A tyrosine carried on a loop marks one end of the binding site on this target, a bacterial DUF3892 domain-containing protein. From there the site runs across several strands and a helix to an arginine and a glutamate at the other end. The binder was a helical miniprotein of 94 residues. All structures and effects described here were computed, with each design judged at its predicted interface, and none was measured.

Target sequence: MTKARRVPLHRESDKELVGYLVQDATGWQAQTVFGYTIERTEDRATAELILREHGMSVLTGVWQYFDRDEQSWHACVLKEVQEHQVTIMRTNAMGYQDPNDYKKVTLQRPTDSDLIKA

Starting binder sequence: SREEFIELARRLQDLFQEAANNMTLSGLQAFQEIRIEFAKELMEIARTNPDGLVDFLEEYIEEFEEILKSRGPDSINPEELRARLQEIEERYRQ

Predicted structure:
């Protein structure tokens, strides 16, 4: 069984990790620091450009997470991002908290089945 | 008006995304906490000073834009950002 190679991409100005390039059978994936695929491309240079332009900014957008207690999807923003876990705060569709629906959830190794970009 | 508020809120979300491209990962985490606190302050201003709400957002956005323009390629310091924006919040809090 062959595992996909994962190449870290660092910003030159401050050496900050902005995401990963992952080669698969059809080309390249631009992945966030926690492994979410932003976009799939045919060549590496395009995936690098996507990460340099969007790898950090995508983390501040509105996301959707699956709440296992409620068995439904909800809008959220990412409060804390680590390689293998993401802490989210529930929001309305515009990314602002509703004081009547205040919830924080930590997701371990999230996949497309429990955390997706809105 | 309601339409003005919605437009300003959307414009601010665009500025938040632009700012993220100028932060480290640790800075982004602090920035997300600023955004979370901002949502609380926005609701408090809406409750205590509703007549000032649109003016608050306009001033907040103008200051945010100024910070982004002044940084060029350098990373934004989240604590400086918090301090400058907090001064605006305090003026509109009743």
């Amino acid at each position: 069984m062959t595992k996909a190679r994962r190449v870290p991409l660092h910003r030159e100005s401050d050496k900050e990790l902005v995401g990963y390039l992952v080669q698969d059978a059809t080309g390249w994936q631009a992945q966030t620091v926690f492994g979410y695929t932003i976009e799939r491309t045919e060549d590496r240079a395009t995936a690098e450009l996507i990460l340099r332009e969007h790898g950090m900014s995508v983390l501040t957008g509105v996301w959707q997470y699956f709440d296992r207690d409620e068995q439904s999807w909800h809008a959220c923003v990412l409060k804390e991002v680590q390689e293998h876990q993401v802490t989210i705060m529930r929001t309305n569709a515009m990314g602002y908290q509703d004081p009547n629906d205040y919830k924080k959830v930590t997701l371990q190794r999230p996949t497309d089945s429990d955390l997706i970009k809105a | 008006s309601r339409e003005e508020f919605i437009e300003l809120a959307r414009r601010l979300q665009d500025l938040f995304q632009e700012a993220a491209n100028n932060m480290t990962l640790s800075g982004l985490q602090a920035f997300q906490e600023i955004r979370i606190e901002f949502a609380k302050e926005l609701m408090e201003i809406a409750r205590t000073n509703p007549d000032g709400l649109v003016d608050f957002l306009e001033e907040y956005i103008e200051e945010f834009e100024e910070i982004l323009k002044s940084r060029g390629p350098d990373s934004i310091n989240p604590e400086e950002l918090r301090a400058r924006l907090q001064e605006i919040e305090e003026r509109y809090r009743q």

In the starting model, the binder's first two helices lay against the site. Binder Ala9, Gln13, Phe38 and Ala39 gathered around target Tyr96, while binder Leu28, Phe31 and Gln32 covered target Thr60. Near the turn between the helices, the binder's backbone hydrogen-bonded to target Arg11 and Glu16. Each design was made from the best one so far, called the template, and compared with it. Substitutions always refer to the binder.

The first design, R10E + L25F, was predicted to bind far worse. Leu25, at the start of helix 2, had rested against target Val33 and Met56 and bonded to Glu16 through its backbone, whereas Arg10 in helix 1 had only grazed target Met94. The new complex could not be modelled reliably, so neither the larger ring nor the charge reversal could be singled out.

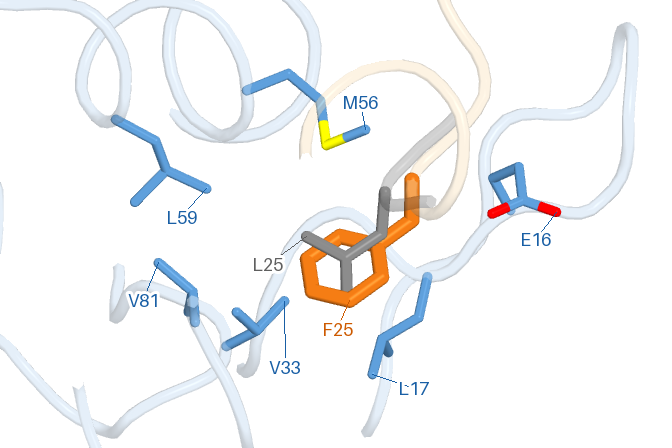
L25F near target Glu16, Val33 and Met56, with the old side chain in gray, the new one in orange and target residues in blue. Here and below, any dashes link polar atoms that lie close in one sampled model; the text counts only contacts that most of the models share.

With L25Y + L28Y, predicted affinity was about the same. Tyr25 kept the leucine's contacts, reached target Val81 and hydrogen-bonded to the backbone of Leu17, so an aromatic ring could fit here. Tyr28 stayed against target Leu59 and Thr60 and added bonds to the backbone of Leu59 and Leu78. Binder Gln13, however, lost its hold on target Met94 and Tyr96, and the gains and losses may have cancelled.

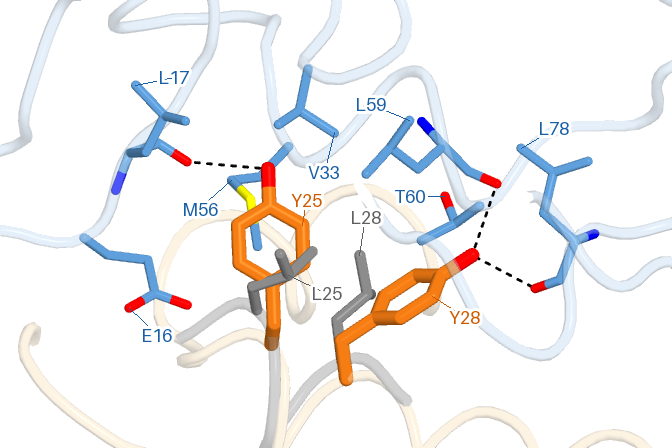
L25Y + L28Y among target Glu16, Leu17, Val33, Met56, Leu59, Thr60 and Leu78.

Q17I + E33I was likewise computed to be neutral. Gln17 in helix 1 had brushed target Ser57, Thr60 and Gly61, and isoleucine brushed only Ser57. In helix 2, Ile33 gave up the glutamate's faint contact with target Lys79. Neither hydrophobic side chain found a surface to bury itself against, and the template was unchanged.

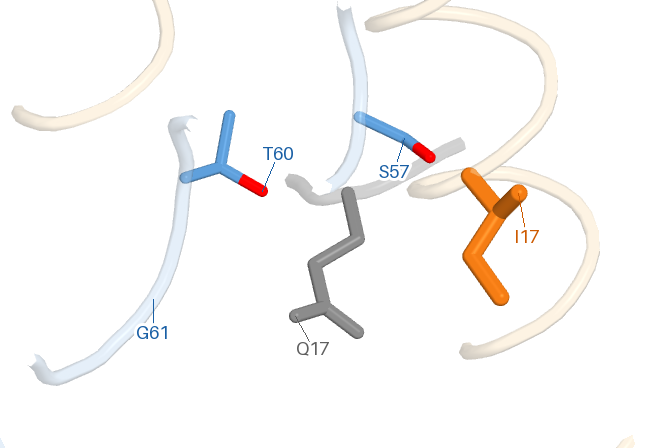
Q17I beside target Ser57, Thr60 and Gly61.

L25I + K40R was expected to reduce affinity, and it yielded no dependable model of the complex. Isoleucine branches closer to the backbone than leucine and may have fitted less well against target Val33 and Met56. Lys40 in helix 2 had been only marginally in contact with target Gln97, but a contribution from the arginine could not be excluded.

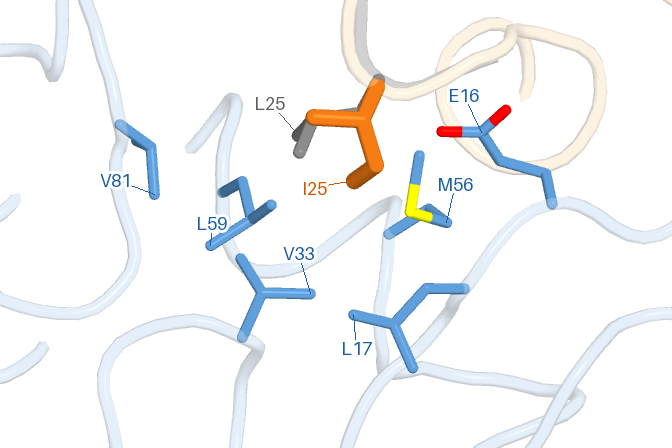
L25I with target Glu16, Val33, Met56 and Val81 nearby.

A9P left predicted binding essentially unchanged. Like alanine, proline lay against target Tyr96 and kept the backbone hydrogen bond to it. Bonds from binder Gln13 to target Met94 and from binder Ser75 to target Asp14 disappeared at no evident net cost, and the starting sequence remained the template.

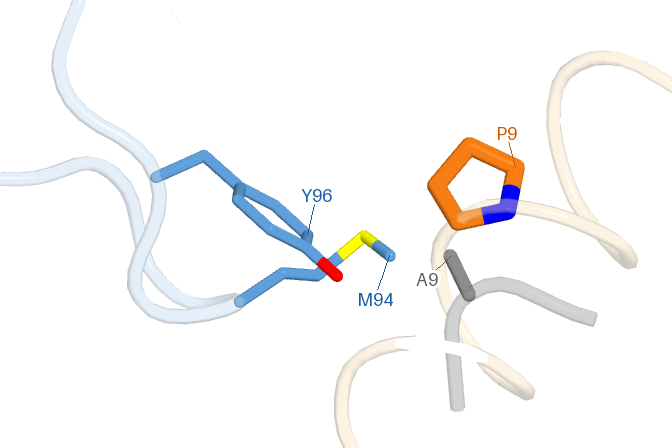
A9P next to target Met94 and Tyr96.

For Q29R, predicted affinity was much lower. Gln29 in helix 2 had lain against Glu80 on a target strand, where an arginine might seem to offer a salt bridge. No trustworthy placement of the binder emerged, however. The long side chain may have been hard to accommodate, or its charge may have been opposed by neighboring target Lys79.

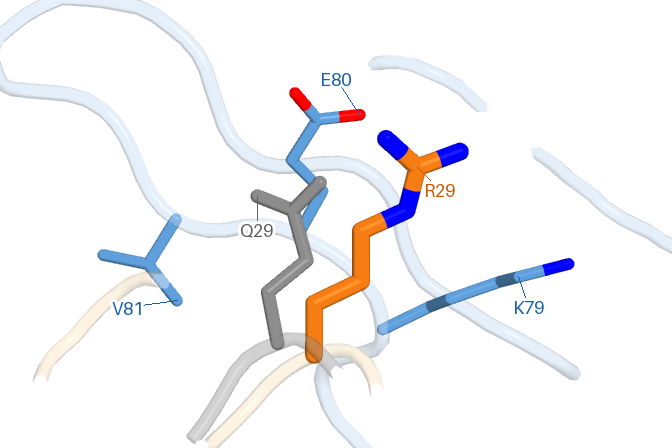
Q29R facing target Lys79, Glu80 and Val81.

Q29N, at the same position, was predicted to bind far more tightly. Asparagine retained the contact with target Glu80 and added a hydrogen bond to the backbone of Val81. Being one methylene shorter than glutamine, it probably held its amide at a better distance from the strand. Binder Leu25 now also reached target Val81, Leu28 reached Met56 and Leu42 reached Tyr96, although Ala9 lost its bond to Tyr96 and Gln13 its contact there. This design became the template.

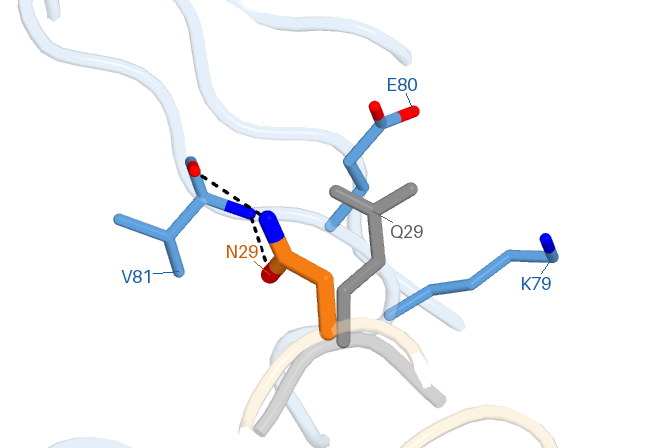
Q29N alongside target Lys79, Glu80 and Val81.

On this background, M23Y was computed to be strongly unfavorable. Met23, in the loop between helices 1 and 2, had bonded to target Arg11 through its backbone, and tyrosine did the same without adding a contact. Elsewhere, binder Ala20 and Gln32 came away from target Thr60, and Asn21 lost a hydrogen bond to Ser57. The bulky ring may have disturbed the turn and shifted the helices on either side.

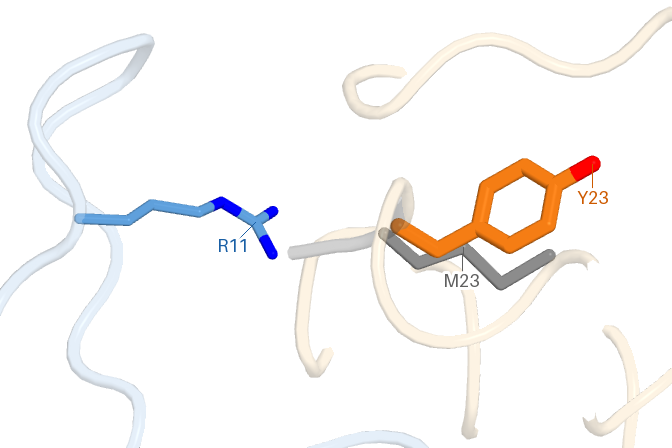
M23Y near target Arg11.

A20P + L28Y was predicted to bind much more weakly. Pro20 kept the alanine's contacts with target Ser57 and Thr60 and added Met56. Tyr28 again bonded to the backbone of target Leu59 and Leu78, but exchanged contact with Met56 for Val81, and binder Gln32 and Arg35 no longer rested on Thr60. Because Tyr28 had been tolerated in another pairing, the likelier cause was proline, which lacks the backbone NH needed within a helix. The two were not tested separately.

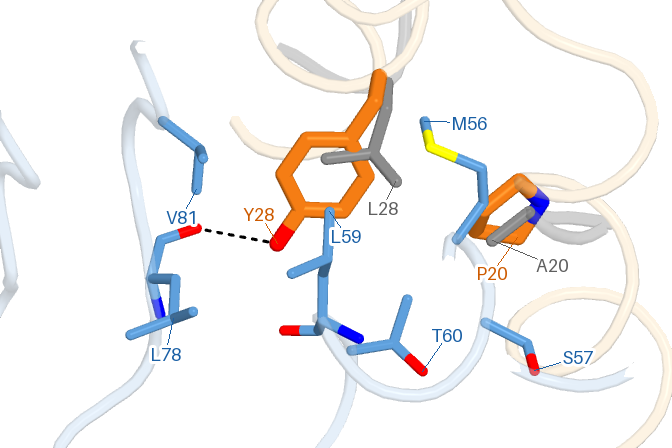
A20P + L28Y around target Met56, Ser57, Leu59, Thr60, Leu78 and Val81.

E18K made no appreciable difference to predicted affinity. Neither glutamate nor lysine at this helix 1 position made lasting contact with the target, which probably explains why a charge reversal mattered so little.

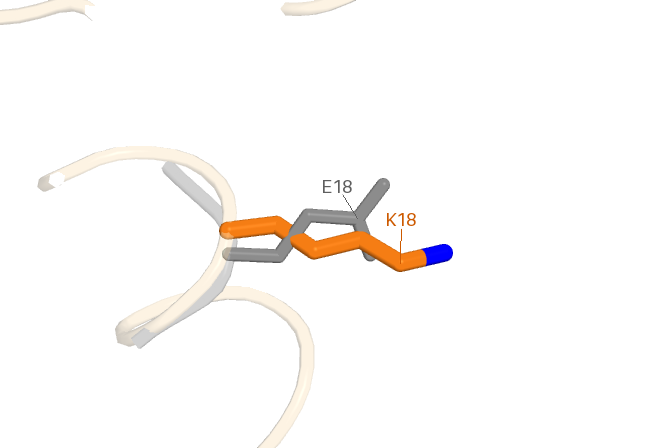
E18K, with no target residue close enough to be drawn.

The design carrying A39E was predicted to bind about as well as the template. Glutamate preserved this helix 2 position's contact with target Tyr96 and added a hydrogen bond to Gln97, while binder Arg35 lost contact with the side of target Thr60. A charged group must shed water to form such a bond, which may have offset the gain. The substitution was not kept.

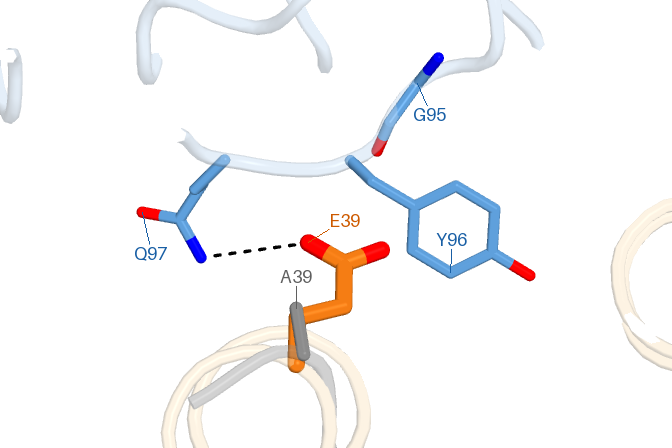
A39E beside target Gly95, Tyr96 and Gln97.

A9S + Q17G was expected to enhance affinity. Ser9 stayed against target Tyr96 and hydrogen-bonded to it, as a small hydroxyl-bearing side chain readily can. Gly17 replaced the glutamine's glancing contacts with a backbone bond to target Thr60, perhaps because removing the side chain allowed a closer approach. Binder Phe5 also settled against target Met94 and Tyr96, while Ala20 left Ser57 and Thr60. Either substitution could have been responsible, and both joined Asn29 in the template.

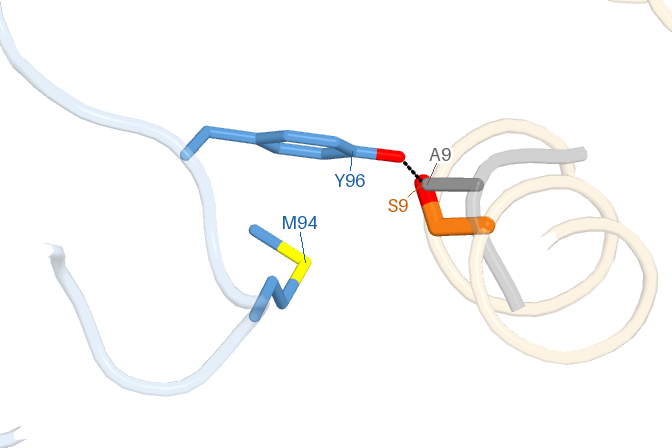
A9S next to target Met94 and Tyr96.

Predicted affinity was higher with F16Y + N21S, both in helix 1. Tyr16 only skimmed target Thr60, as phenylalanine had, and Ser21 kept the asparagine's backbone bond to target Arg11. The new contact came from binder Asn22, whose backbone also bonded to Arg11. A subtle adjustment at the end of the helix was plausible, but the contacts did not show which substitution caused it. Both were carried forward.

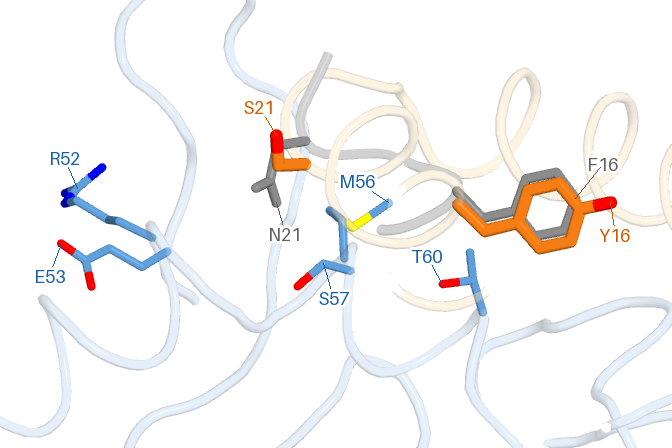
F16Y + N21S opposite target Arg52, Glu53, Met56, Ser57 and Thr60.

L57P was predicted to bind far worse. Binder Leu57, in helix 3, had made only fleeting contact with target Tyr96, and proline made no consistent contact at all. So small a loss hardly explained the outcome. More likely, proline disrupted a helix that supported the binding face.

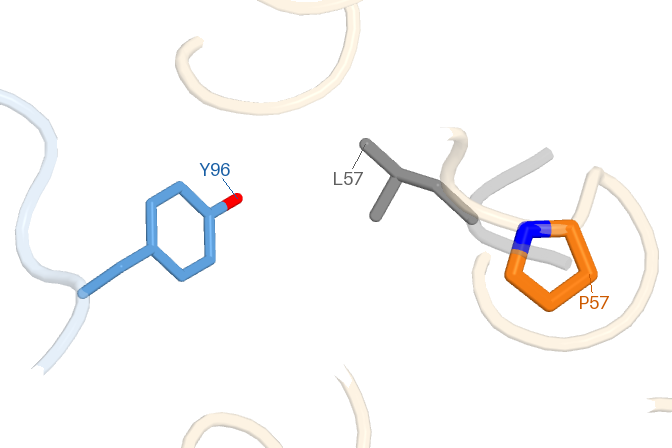
L57P in the vicinity of target Tyr96.

N29D + A39R was expected to reduce affinity sharply. Asp29 kept the bond to the backbone of target Val81 but placed a negative charge close to Glu80. Arg39 stayed against target Tyr96 and added contact and a backbone bond with Gly95. Meanwhile, the bonds from binder Gly17 to target Thr60 and from Asn22 to Arg11 were lost. Repulsion at position 29 was a reasonable explanation, though the arginine may have shared the blame.

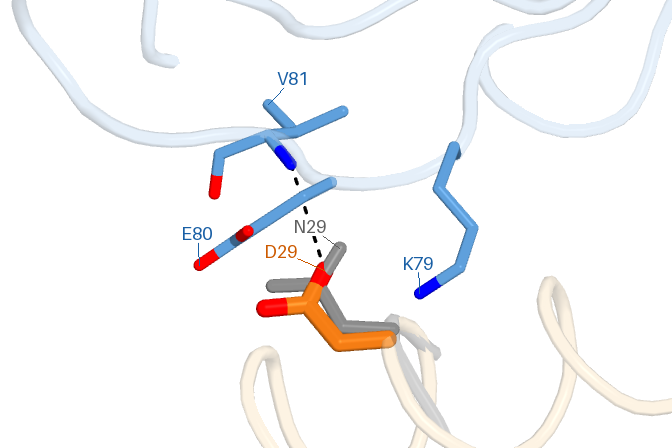
N29D facing target Lys79, Glu80 and Val81.

E7A + E44K had no clear effect on predicted binding. These positions, in helices 1 and 2 respectively, stayed clear of the target before and after substitution, and the template was retained.

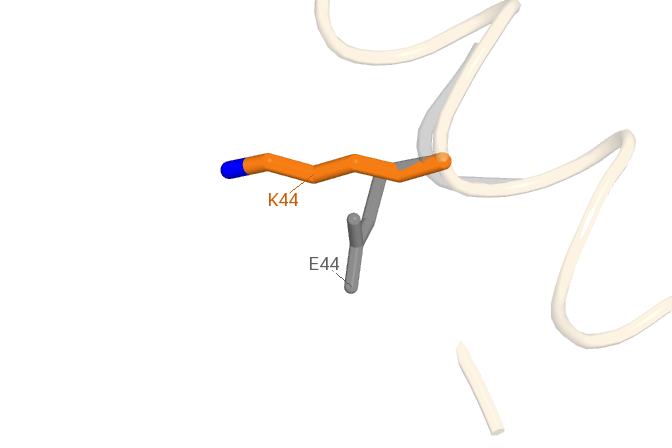
E44K, which has no target residue near enough to be shown.

The best design overall was therefore A9S + F16Y + Q17G + N21S + Q29N. It was predicted to bind far better than the starting sequence, and its interface was modelled with confidence.

Final binder sequence: SREEFIELSRRLQDLYGEAASNMTLSGLNAFQEIRIEFAKELMEIARTNPDGLVDFLEEYIEEFEEILKSRGPDSINPEELRARLQEIEERYRQ

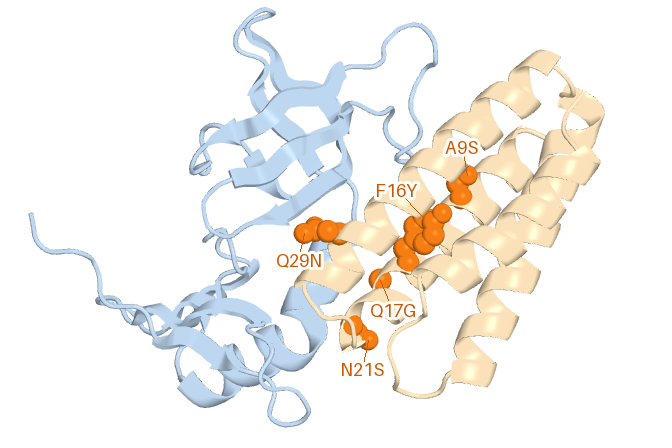
The whole final complex, with the target in pale blue, the binder in pale orange and the side chains that differ from the start as orange spheres.

Taken together, the predictions favored a short, neutral amide at binder position 29, lying against target Glu80 and bonding to the backbone of Val81. This was the only gain traced to a single substitution. Around it, binder Leu25 and Leu28 covered the hydrophobic patch of target Val33, Met56, Leu59 and Val81, and Ile36 met Val77, Lys79 and Met89. Tyrosines at 25 and 28 were tolerated together but brought no predicted benefit. Binder Gln32 and Arg35 supplied polar side chains for the backbone of target Leu78 and Thr60.

At target Tyr96, the models favored a nonpolar surround of binder Phe5, Ala39, Leu42 and Met43, together with a small hydrogen-bonding residue at position 9. Glycine at 17, introduced with Ser9, bonded to target Thr60. The backbone of positions 21 to 23 held target Arg11, with Ser21 and Tyr16 favored as a pair.

The predictions argued against arginine at 29, tyrosine at 23 and proline at 57. Less certainly, since each came with a second substitution, they also disfavored aspartate at 29, proline at 20, and phenylalanine or isoleucine at 25. Charge changes at positions away from the target offered no computed advantage.